The target is a sigma-70 family RNA polymerase sigma factor from Planctomycetota, possibly a single domain of it.

Target sequence: MQTHDWQVIVREYGPLVWQTAYRLLPNHADAADCFQETFLTALELSRRQQVRNLPGLLVRLATTRAIDRLRQKNRRSRSEPSDEEPQATGADPLDQLEAEDLAIQLREAIADLPAQEAKVFCLRYLSELSYRQIARELQIGISAVGVSLHRAKARLRQSLAQTTVSSEVSDEQRR

Starting minibinder sequence: MKFSKFEKKLLKALEKAFDRLGKVLEEIQKSNGKDREKALKKFKKFTKDLFEEADEFVEKFEKEE

All structures and outcomes described here are predicted by computation, and none comes from an experiment.

The first mutant, F43V+K44V, alters the binder's second helix, where Phe43 lies against the target's Gln36, Phe39 and Leu40, and Lys44 against Gln36. It is predicted to bind far worse than the starting design, which remains the reference, the best design so far. No reliable binding arrangement emerges. Valine is short and favors helices poorly, so both packing and helix stability may suffer.

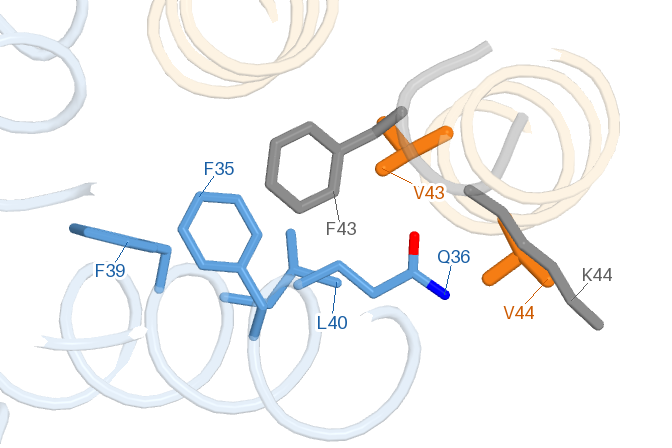
F43V+K44V near the target's Phe35, Gln36, Phe39 and Leu40, with old side chains in gray, new ones in orange and target residues in blue. Each close-up shows one of several predicted models, with close polar atoms joined by dashes; the discussion ignores those that don't recur across predictions.

E15M+F51E replaces Glu15, which has no lasting contact, and Phe51, which nestles among the target's Trp18, Tyr22, Ala31, Ala32 and Phe35. Computed binding goes down. Met15 reaches the target's Arg11, while Glu51 lies against His28 and Ala29 instead. A charge may be a poor substitute for a ring in this hydrophobic patch, although Met15 could share the blame.

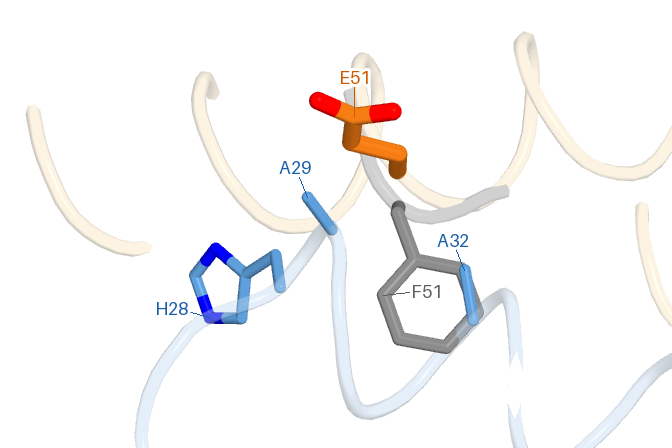
F51E near the target's His28, Ala29 and Ala32, with the old binder superimposed on the new pose.

In D19E+K44Q, the residues exchanged are Asp19, salt-bridged to the target's Arg11, and Lys44, resting on Gln36. The predicted effect is negligible. Gln44 keeps the Gln36 contact and Glu19 finds no stable partner, suggesting that neither the salt bridge nor the lysine's charge is essential.

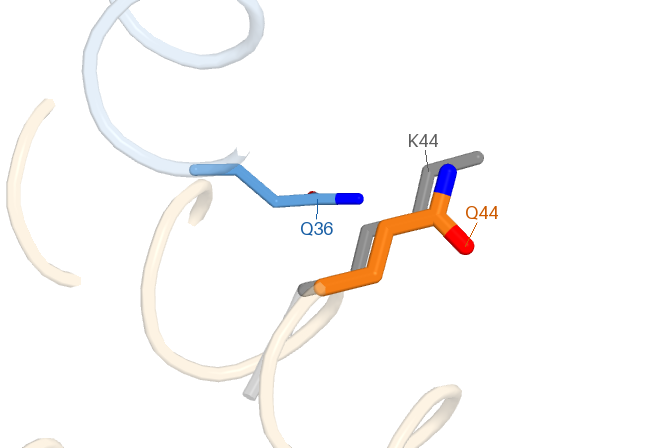
K44Q beside the target's Gln36.

L50W+F51W enlarges two second-helix residues that both touch the target's Trp18 and Phe35. This is expected to hurt severely, and the binder cannot be placed with confidence. Adjacent tryptophans probably overcrowd a surface already lined with aromatic rings.

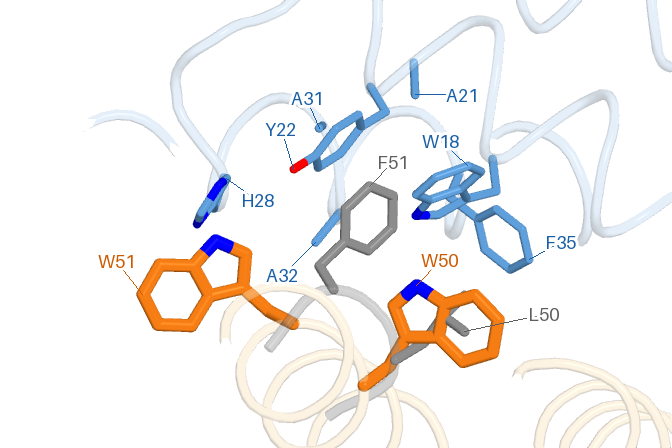
L50W+F51W, overlaid on the earlier design's pose, among the target's Trp18, Tyr22, Ala32 and Phe35.

E26L+R36Y removes a charge from each helix. Glu26 touches the target's Trp6 and Gln7, hydrogen-bonds to the Gln7 backbone and sits near the like-charged Asp5; Arg36 pairs with the target's Glu44 but lies close to Arg47. The mutant is predicted to bind worse. Leu26 retains only Trp6, and Tyr36 merely grazes Arg47. The lost polar interactions may outweigh any relief from repulsion.

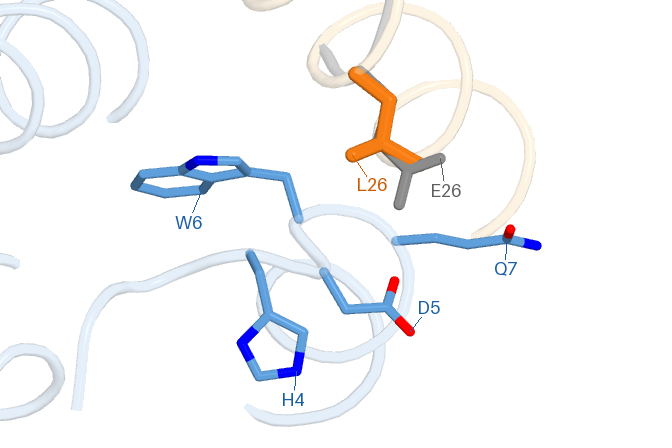
E26L beside the target's His4, Asp5, Trp6 and Gln7.

E26G+K48R strips away that same glutamate and swaps Lys48, which brushes the target's Ala32. Computed binding holds steady. Arg48 is just as peripheral, and Gly26 scarcely reaches Trp6. Glu26 thus seems to offer little net benefit, which casts some suspicion on R36Y in the previous mutant.

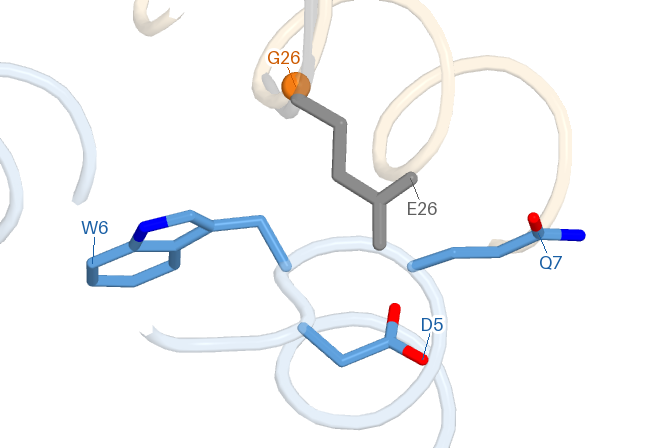
E26G beside the target's Asp5, Trp6 and Gln7.

Toward the end of the second helix, V58I+E62Y changes Val58, in marginal contact with the target's Tyr22, and Glu62, which has no regular partner. Predicted binding is about the same. Ile58 settles against Tyr22 to no evident advantage, and Tyr62 remains unengaged.

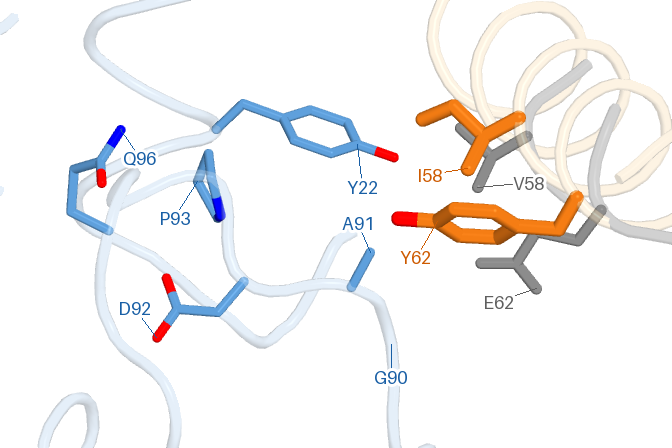
V58I+E62Y with the target's Tyr22 and nearby residues, including Asp92, Pro93 and Gln96.

L25M+D55E lengthens Leu25, which rests on the target's Trp6 and Phe39, and Asp55, which hydrogen-bonds to Tyr22 and His28. It is expected neither to help nor to hurt. Met25 additionally reaches Val10 and Leu43, whereas Glu55 loses the hydrogen bonds. A gain and a loss may cancel, or both may be minor. The starting design is still the reference.

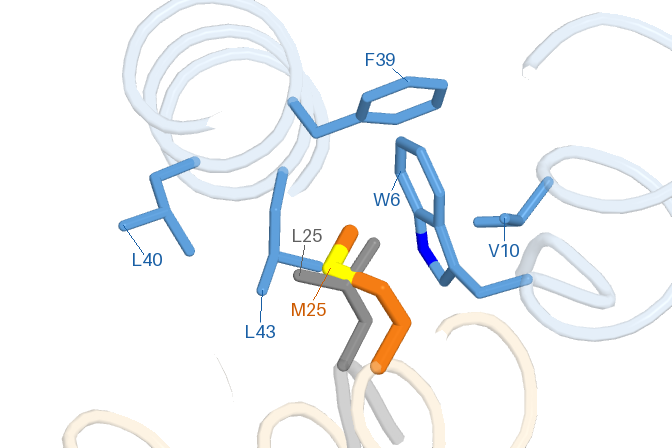
L25M among the target's Trp6, Val10, Phe39, Leu40 and Leu43.

E26Q+F51Q puts glutamine in place of Glu26, near the target's Asp5, and Phe51, in the patch around Trp18 and Phe35. This mutant is predicted to bind better and becomes the reference. Gln26 touches Asp5 and hydrogen-bonds to the backbone of His4 and Trp6, while the binder's Gln29 gains hydrogen bonds to the His4 backbone and to Trp6. A neutral amide plausibly keeps polar bonding while avoiding repulsion from Asp5. Gln51 lies against His28 and Ala29, as Glu51 did, but without a charge. Phe51 is evidently replaceable, though neither mutation can be credited alone.

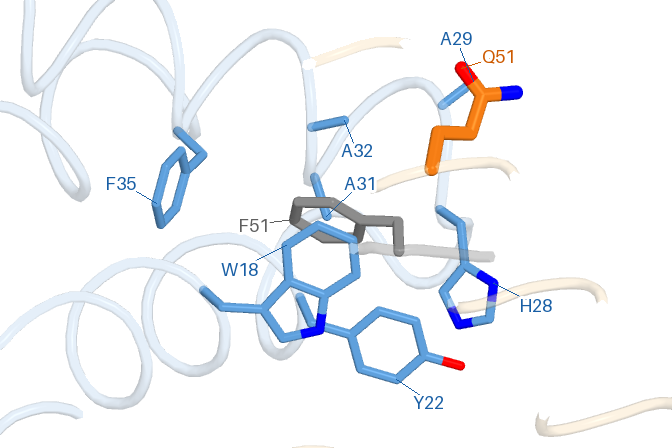
F51Q with the target's Trp18, Tyr22, His28, Ala29 and Phe35.

In this new reference, Asp55 hydrogen-bonds to the target's His28 and Val58 leans on it; D55E+V58S alters both. Computed binding hardly moves, and neither mutation is kept. Glu55 rests on His28 while Ser58 supplies a hydrogen bond, perhaps compensating for the one lost.

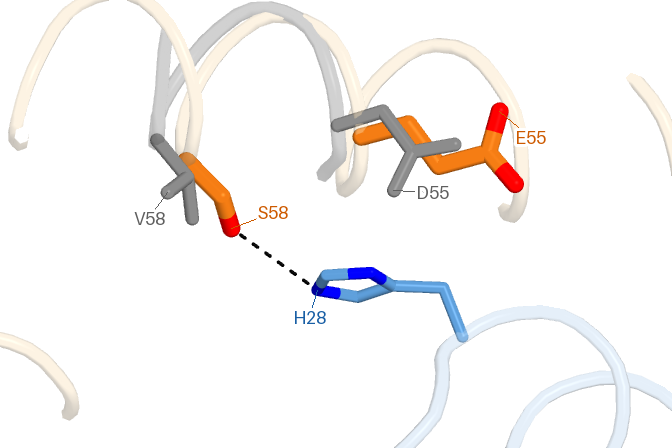
D55E+V58S around the target's His28.

Q26Y+Q29L replaces the first-helix glutamines that hydrogen-bond to the target's His4 and Trp6, with Gln29 also touching Leu43. The predicted effect is strongly negative, and no dependable complex results. Leucine cannot make side-chain hydrogen bonds, and tyrosine may be too bulky so near the target's backbone.

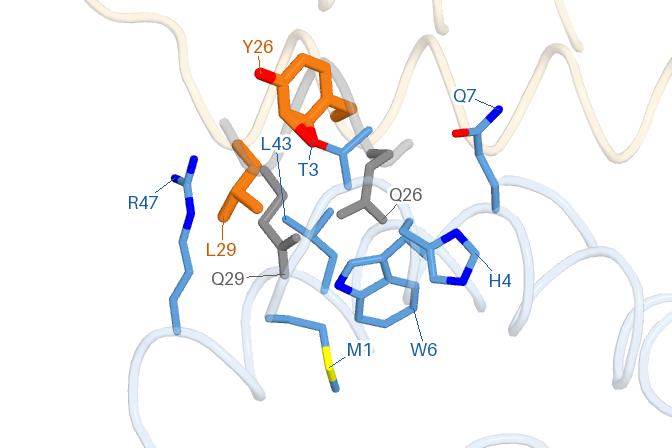
Q26Y+Q29L near the target's His4, Trp6, Gln7, Leu43 and Arg47.

F3E+D55F changes Phe3, which lies on the target's Gln19 from the binder's N-terminal loop, and Asp55, the hydrogen-bond partner of His28. Computed binding goes down sharply. Glu3 makes no persistent contact and Phe55 only skims His28. Both sites lose their hold, so either may be responsible.

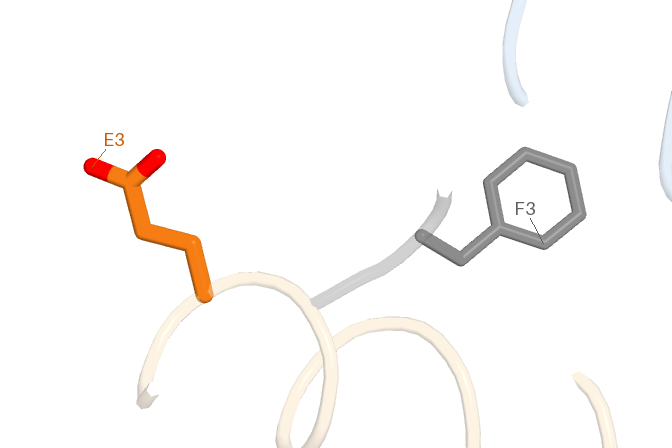
F3E, with the old binder superimposed on the new pose and no target residue near enough to draw.

T47Y+D55S enlarges Thr47, which sits against the target's Ala32 and Gln36, and shortens Asp55 beside His28. It is predicted to diminish binding greatly. Tyr47 keeps its neighbors and adds Asp33 and a backbone hydrogen bond to Gln36, but Ser55 loses His28 and the binder's Lys44 leaves Gln36. The large ring may shift the helix, or the loss of His28 may dominate; extra contacts alone ensure nothing.

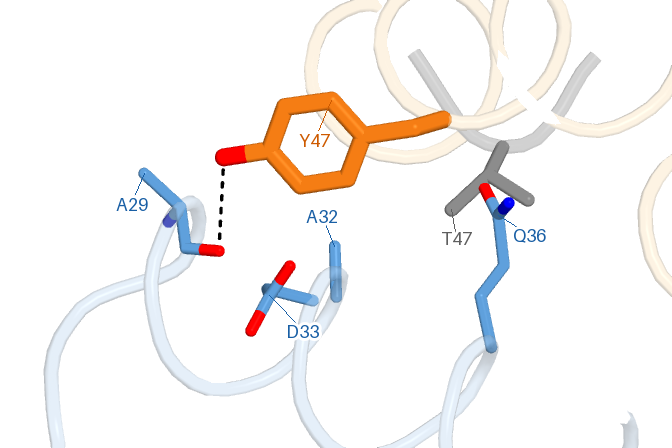
T47Y among the target's Ala29, Ala32, Asp33 and Gln36.

L11N+D19E alters the first helix at Leu11, which touches the target's Pro15, Trp18 and Gln19, and at Asp19, paired with Arg11. The mutant is predicted to boost binding and becomes the reference. Asn11 stays on Pro15 and hydrogen-bonds to Gln19, while Glu19 rests on Arg11 without a salt bridge. Elsewhere, the binder's Phe18 regains a contact with Trp18, and Gln29 gives up its bonds to His4 and Trp6. Since D19E appeared in an earlier neutral mutant, the amide pairing of Asn11 with Gln19 is the likelier cause, though it is not tested alone.

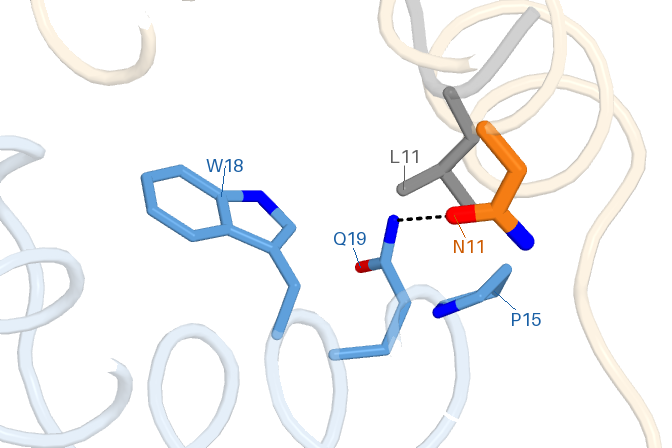
L11N beside the target's Pro15, Trp18 and Gln19.

L10E+D55E changes Leu10, at the fringe of the target's Trp18 and Gln19, and Asp55, hydrogen-bonded to His28. It is expected to hurt badly. Glu10 has no steady contact, Glu55 touches His28 without bonding, and the binder's Met1 and Lys2 lose their hold on the target. D55E was tolerated in other backgrounds, so L10E is the stronger suspect: a charge there may unsettle the binder's own packing and its N-terminal loop.

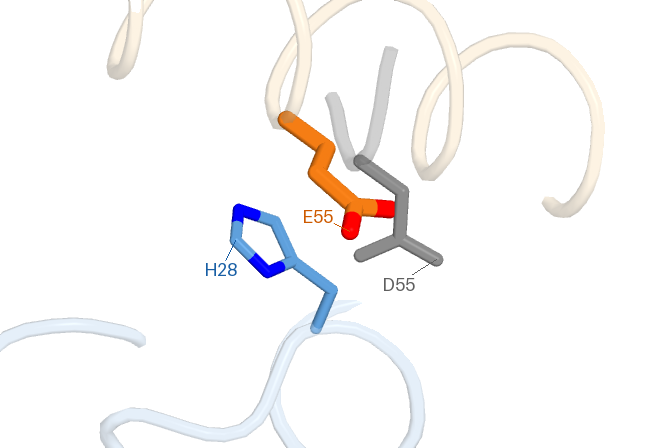
D55E beside the target's His28.

F3Y+F43L modifies Phe3, now on the target's Pro15, Leu16 and Gln19, and Phe43, on Gln36 and Leu40. The predicted effect is negative. Tyr3 hydrogen-bonds to the Leu16 backbone and Leu43 keeps the same partners, so the local contacts offer little explanation. The smaller leucine may fill its site less well.

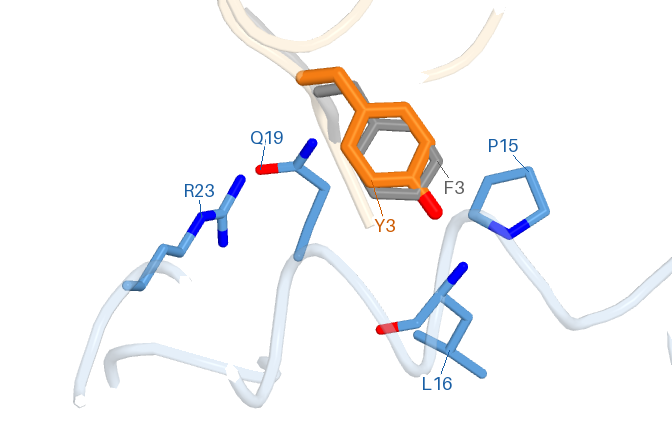
F3Y near the target's Pro15, Leu16, Gln19 and Arg23.

The best design overall carries L11N+D19E+E26Q+F51Q. It is predicted to bind far better than the starting design, with a confidently modelled interface.

Final sequence: MKFSKFEKKLNKALEKAFERLGKVLQEIQKSNGKDREKALKKFKKFTKDLQEEADEFVEKFEKEE

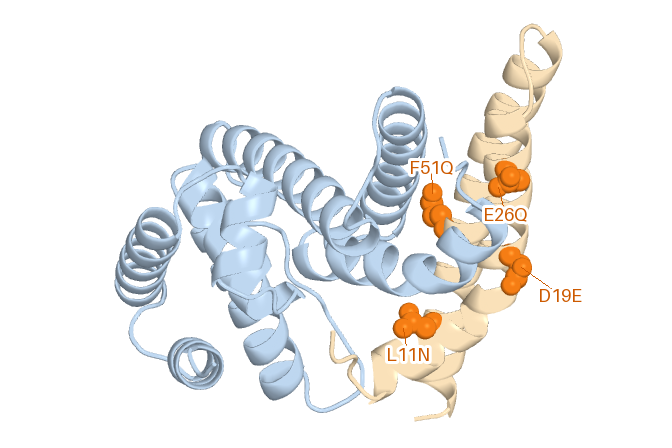
The final complex, with the target in pale blue, the binder in pale orange and side chains that differ from the start as orange spheres.

The predictions favor a hydrophobic center bordered by polar side chains. In the model, the binder's Leu14, Phe18, Leu21 and Leu50 cover the target's Trp18 and Phe35, while Leu25 and Ile28 meet the patch formed by Trp6, Phe39 and Leu43; most of these positions are untested. Around them, neutral amides are favored: Asn11 facing the target's Gln19, Gln26 and Gln29 by Asp5 and Trp6, and Gln51 by His28 and Ala29. The target's His28 appears to suit a polar partner such as Asp55, and the binder's Glu7 and Arg36 keep salt bridges to Arg23 and Glu44.

Phenylalanine is best retained at binder positions 3 and 43, whereas 19, 48, 58 and 62 appear tolerant of the changes tried. The predictions argue against glutamate at 3, 10 or 51, valines at 43 and 44, tyrosine and leucine in place of Gln26 and Gln29, and bulkier aromatic rings at 47, 50, 51 or 55. Because every mutant carries a pair of mutations, each of these preferences remains an inference.